The target is a BppU N-terminal domain-containing protein from Pseudomonadota, possibly just one domain of it. Its site is mostly strands, bordered by loops, and mixes charged side chains with aromatic and aliphatic ones.

Target: MAVTVKSAENFSIDQGADFSRTLTVTTDGTTAYDISGLTLQAQMRKSYASTAATTFTCTIVSGTAGTYKLELTDVVTAALDGDTRYVYDVELILADSTIEKVHHGIITVNAEATKI

Starting nanobody: QVQLVESGGGLVQAGGSLRLSCAASGSISSFDAIGWYRQAPGKQRELVAVIFYSDLTDYADSVEGRSTISSDNAKNTVYLQLSSLKPEDTAVYYCNAVNRGHISTGEVYEYWGQGTQVTVSS

Structure prediction before any mutation:
């Protein structure tokens, strides 16, 4: 039986800009799950079946509050395909080494409007 | 081990409509994504529409505004409604279902149906 709930979160990434998004791991959608000392892994890809993936940097913000950040640098976001939708998911590795998927969704990558 | 069976294809006149069905041998709510691809003779297979576990949907530009993907979990079936059909929609339409395994293992479980022919005549 899973100890966290998998939440759907959609967001946009602007091509060529730093990206950061804070998310919360919960047990039921509202009750924070303590993620102190645990590992999060996250990737985005054009489809779930695609072998090509972009890996997020995951950083715990407050372990007891269940909060963490997903981050990409501007160099990484510049390499994404603009005006394209990607899928992503986030995995939490629990203390007993079981893996739970905590977030998923669609990412829209907005193309750069200005080209220099 | 999952089987996907498409139905609802056939011959239709331009401007007409069809509803394609993809019946799964197991629960469709267990997949991360279920969708429809199509392949015309001499062309690469292309995405038509996909529905995600969270009921989010996405469509290829070529069918946006004239297609709807939906699911019926009780029947383990995903539907693709196509309207305003054009001769260029002629293709074999394939159902696809995907589970993404763990990031650390890189595993993906992908299933395809046998395809159903859609032919649009003028």

Numbering runs sequentially along each chain, and all changes are in the binder. The structures and every shift in binding are computed, with no measurement to confirm them. Each mutant is built on and compared with the working design, the best so far, which stays unless a replacement is stated.

## Mutant 1: G101->D + I103->N

In CDR3, G101 grazes target E91 and K101. I103 rests against target Q41, A42, Q43 and E91, hydrogen-bonding to E91 through its backbone. Once both changes are made, the predicted interaction is severely undermined, with no reliable pose. Acid near E91 or lost nonpolar packing could be responsible.

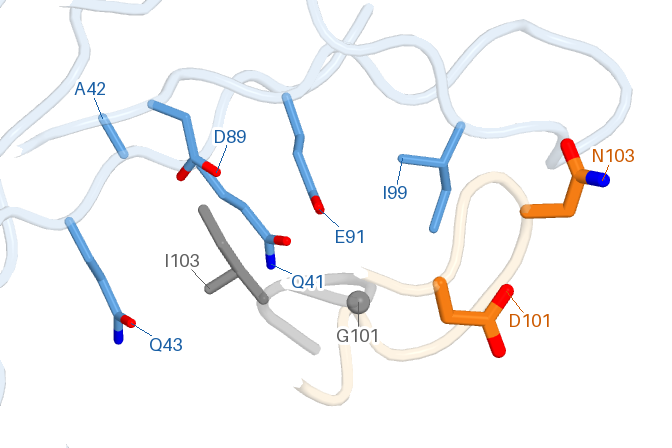
I103->N + G101->D overlaid on the earlier pose near target Q43 and E91, with old side chains gray, new ones orange and target residues blue. Here and below, any dashes link polar atoms that lie close in one sampled model; only those that persist from model to model count as bonds in the text.

## Mutant 2: D32->S

CDR1's D32 forms salt bridges with target K6 and K101. In this mutant, the modelled interaction is greatly strengthened, and it becomes the working design.

S32 lies against target Y48, and binder Y53 gains a hydrogen bond to target D89, though contacts with target N10, A49 and K101 are lost elsewhere. A small neutral residue may seat the loops better, outweighing the salt bridges.

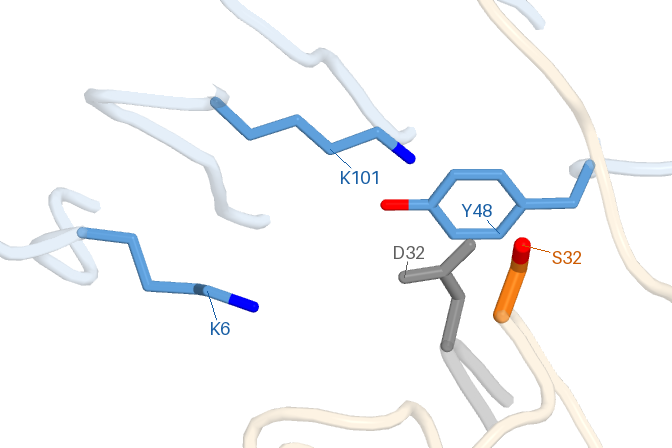
D32->S with target K6, Y48 and K101.

## Mutant 3: S32->Q + I103->V

S32 touches target Y48, while I103 covers target Q41 to Q43 and E91. Modeling suggests that the binder loses much of its affinity, and no dependable pose emerges. Glutamine may crowd Y48, or valine may underfill its patch.

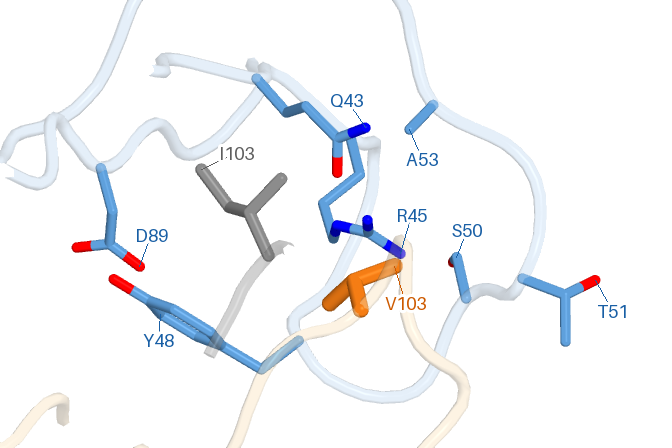
I103->V overlaid on the earlier pose near target Q43, R45 and D89.

## Mutant 4: E110->P

CDR3's E110 only brushes target A49. Once proline is in place, the predicted interaction is badly undermined and the pose is uncertain. So slight a contact cannot explain this; proline may distort the loop's backbone.

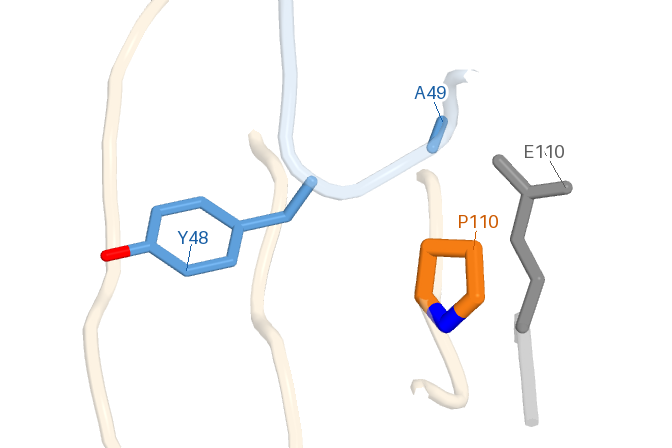
E110->P with target Y48 and A49.

## Mutant 5: S32->Y

S32 sits against target Y48. In the tyrosine mutant, the computed interaction is greatly weakened, without a trustworthy pose. The position probably lacks room for a ring.

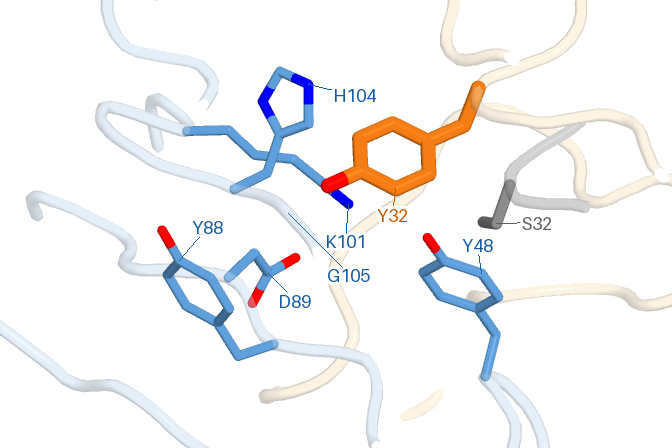
S32->Y with target Y48, K101 and H104.

## Mutant 6: S32->W + S54->N

S32 contacts target Y48, and CDR2's S54 touches and hydrogen-bonds to target H104. Modeling suggests a large loss of affinity, with no settled pose. Crowding at 32 would fit the tyrosine result, but asparagine may contribute.

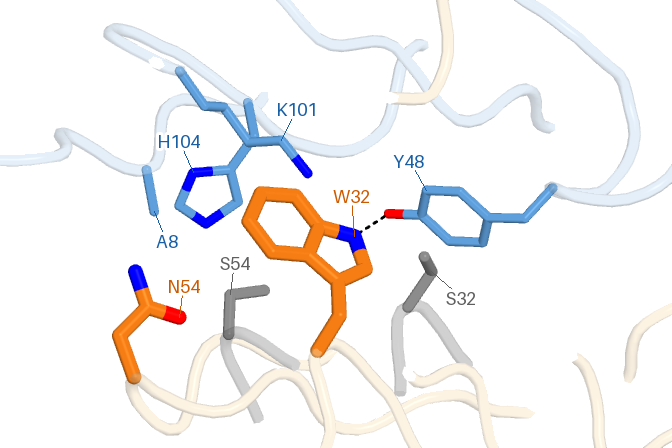
S32->W + S54->N with target Y48 and H104.

## Mutant 7: I103->K

I103 lies across target Q41 to Q43 and E91. Once it becomes lysine, the predicted interaction is severely undermined, leaving no credible pose. Despite the nearby acid, this patch seems to prefer compact nonpolar bulk to a flexible, charged chain.

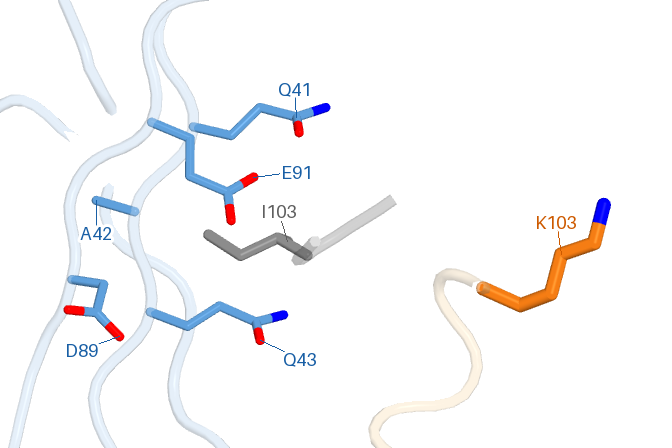
I103->K overlaid on the earlier pose near target Q43, D89 and E91.

## Mutant 8: V108->Y

CDR3's V108 makes only glancing contact with target Y48 and A49. In this mutant, the modelled interaction is much weaker and the placement unreliable. The contacts offer little explanation, though a ring might disturb the loop.

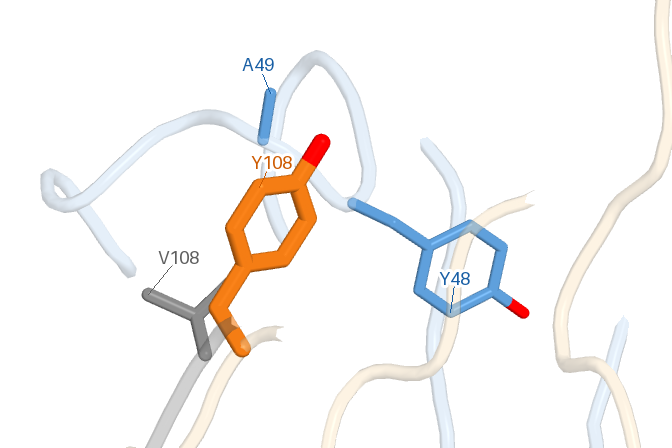
V108->Y with target Y48 and A49.

## Mutant 9: Y53->R + I103->E

CDR2's Y53 touches target K6 and H104 and hydrogen-bonds to D89; I103 meets target Q41 to Q43 and E91. Modeling suggests that affinity falls steeply, with no convincing pose. Either change could bring like charges together: arginine near K6, glutamate near E91.

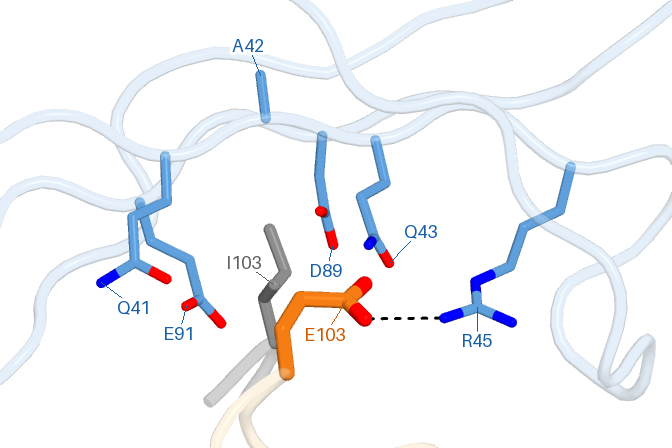
I103->E with target Q43, D89 and E91.

## Mutant 10: R100->G

CDR3's R100 leans on target R45, despite their like charges, and on Y48, and hydrogen-bonds to the backbone of target Y48 and S50. Once it becomes glycine, the predicted interaction is badly undermined and the pose unresolved. Losing the side chain likely releases this target loop.

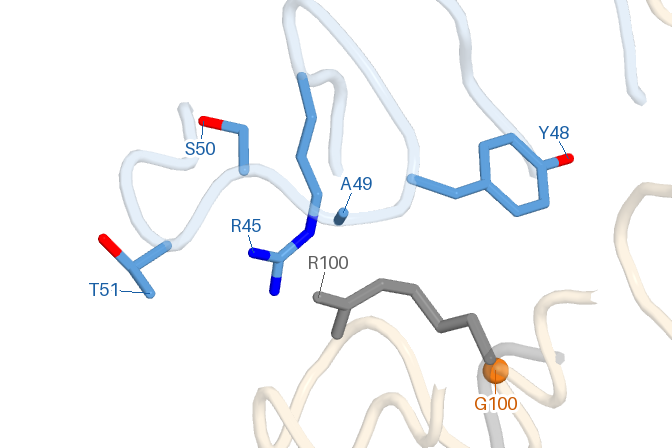
R100->G with target R45, Y48 and S50.

## Mutant 11: Y53->W + V98->F

Y53 contacts target K6, H104 and D89, while CDR3's V98 rests on target Y48 and A49. In this mutant, the computed interaction is greatly weakened, with no reliable pose. Either larger ring could crowd the interface.

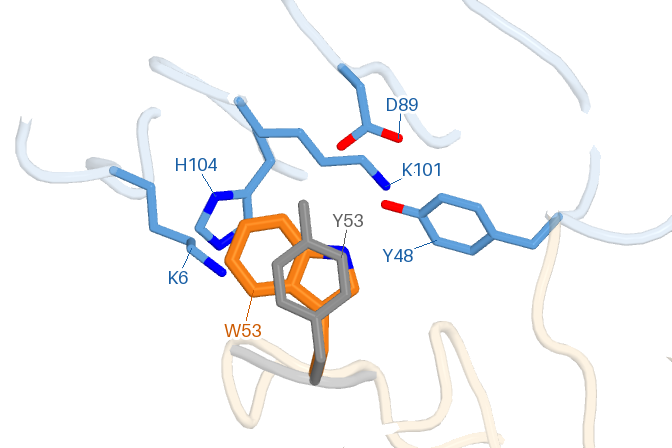
Y53->W overlaid on the earlier pose near target K6, Y48, D89 and H104.

## Mutant 12: L56->I + S104->A

CDR2's L56 lies on target G105 and I106, and CDR3's S104 skims target Q41, E91 and I99. Modeling suggests that the binder gains affinity, and this becomes the working design.

I56 meets target A8, H104 and I106, while A104 only grazes Q41. Binder Y53 reaches target K101, and binder D55 hydrogen-bonds to target H104 as binder S54 stops resting on it. The branched isoleucine may settle CDR2 against the strand, but alanine's share cannot be separated.

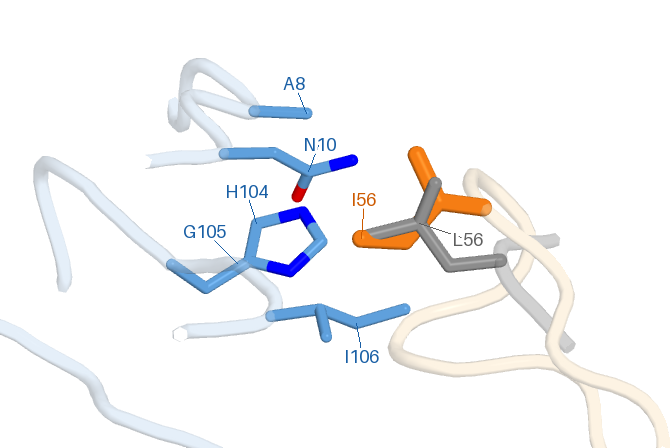
L56->I with target A8, H104, G105 and I106.

## Mutant 13: R100->Y + G101->D

R100 touches target R45 and bonds to the Y48 and S50 backbone; G101 brushes target E91 and K101. Once both are replaced, the predicted interaction is severely undermined and no firm pose remains. Tyrosine probably cannot reproduce arginine's hydrogen bonds, and aspartate may repel E91.

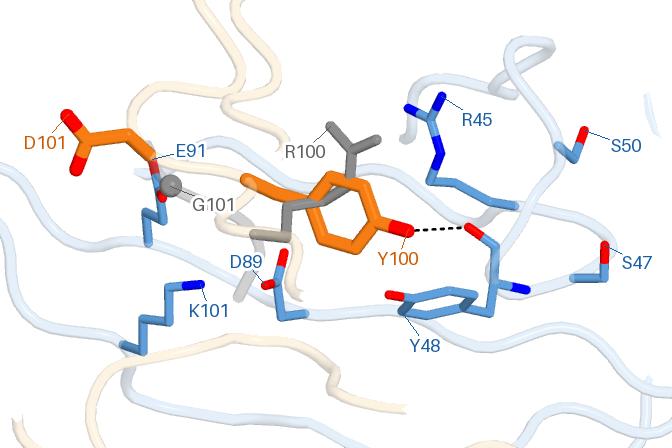
R100->Y + G101->D with target R45, Y48, S50 and E91.

## Mutant 14: R100->L

R100 sits beside target R45 and holds the Y48 and S50 backbone. In the leucine mutant, the modelled interaction is much weaker.

The pose shifts, putting L100 on target V87, Y88 and D89, while binder S32 and F52 leave target Y48. As with glycine, relieving the charge repulsion apparently cannot repay the lost hydrogen bonds.

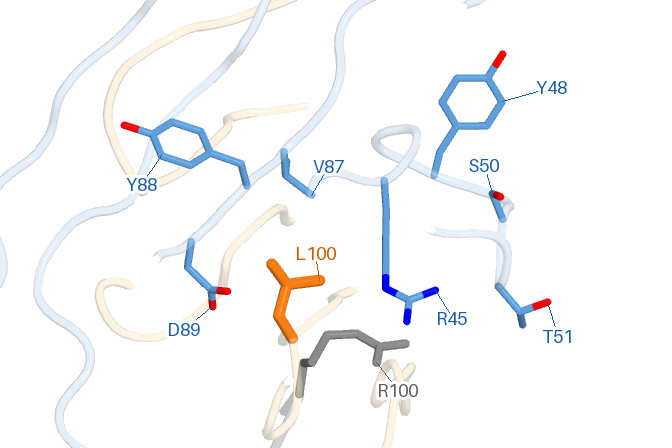
R100->L with target R45, Y48, V87, Y88 and D89.

## Mutant 15: F52->Y + Y53->W

In CDR2, F52 contacts target Y48, V87 and I106. Y53 touches target K6, Y48, D89, K101 and H104, hydrogen-bonding to D89. Modeling suggests a gain in affinity, making this the working design.

Y52 keeps the same partners. W53 gives up D89, retains the others and hydrogen-bonds to target Y48. Its broader ring may fit better, though neither change is tested alone. Tryptophan's acceptance here points to V98->F as the likelier problem in mutant 11, albeit on a different background.

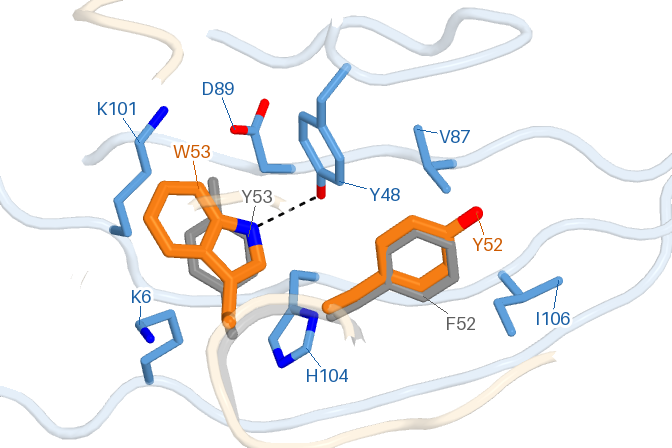
F52->Y + Y53->W with target Y48, V87, K101, H104 and I106.

## Mutant 16: Y52->E + E110->V

Y52 rests on target Y48, V87 and I106, while E110 grazes target A49. Once both changes are made, the predicted interaction is badly undermined, without a dependable pose. A charge probably suits this hydrophobic patch poorly, though valine may also matter.

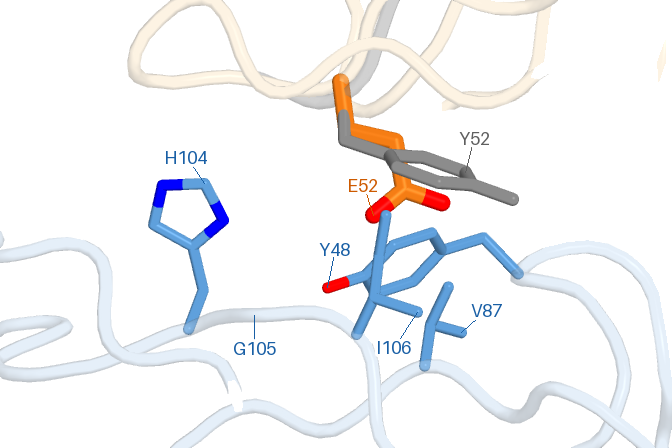
Y52->E overlaid on the earlier pose near target Y48, V87 and I106.

## Mutant 17: I103->M

I103 covers target Q41 to Q43 and E91. In the methionine mutant, the computed interaction is greatly weakened.

M103 touches target Q43, R45, Y48, V87, Y88 and D89, with backbone hydrogen bonds to R45 and E91. Meanwhile, binder D55 loses target H104, and binder I56 loses G105. The longer chain seems to find new partners at CDR2's expense, so shape likely matters as much as hydrophobicity.

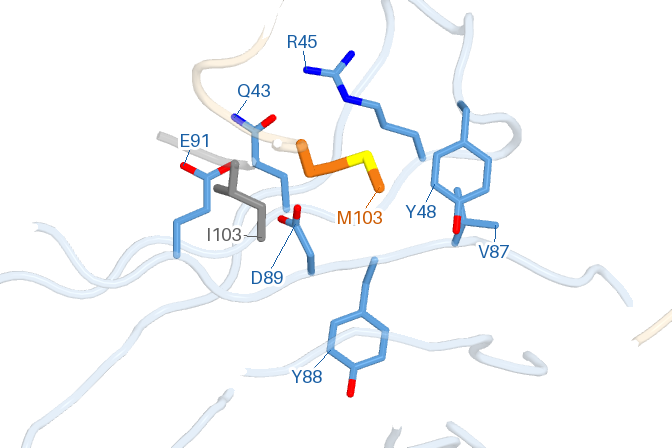
I103->M, with the old binder overlaid on the new pose, near target Q43, R45, Y48 and E91.

## What the target wants

The best design is mutant 15, carrying D32->S + F52->Y + Y53->W + L56->I + S104->A. It has a confidently modelled interface and is predicted to bind far better than the start.

Final sequence: QVQLVESGGGLVQAGGSLRLSCAASGSISSFSAIGWYRQAPGKQRELVAVIYWSDITDYADSVEGRSTISSDNAKNTVYLQLSSLKPEDTAVYYCNAVNRGHIATGEVYEYWGQGTQVTVSS

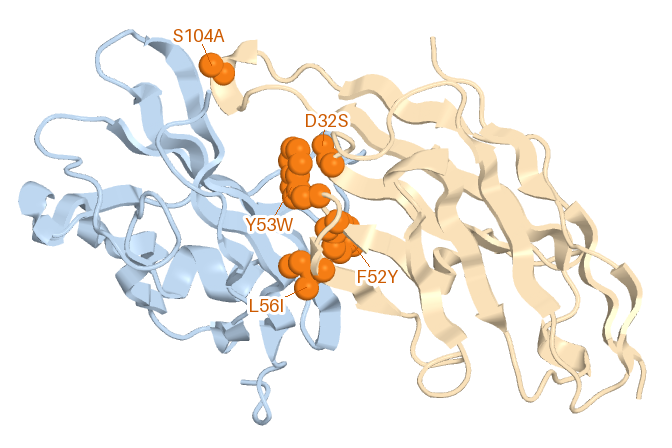
The final complex, with the target pale blue, the binder pale orange and changed side chains as orange spheres.

The predictions favor surrounding target Y48 with small residues at binder 32 and 33, aromatics at 52 and 53, and valine at 98. The ring at 52 also covers target V87 and I106, while isoleucine at 56 and aspartate at 55 engage target H104. Binder D58 and D61 form salt bridges with target R85, although neither is varied here.

In CDR3, the predictions favor arginine at 100, holding the target's loop backbone, and isoleucine at 103, spanning target Q41 to Q43 and E91. Every mutant altering either fares far worse. They disfavor bulk at 32, tyrosine at 108 and proline at 110, and, on evidence from paired changes only, acids at 52 or 101 and phenylalanine at 98.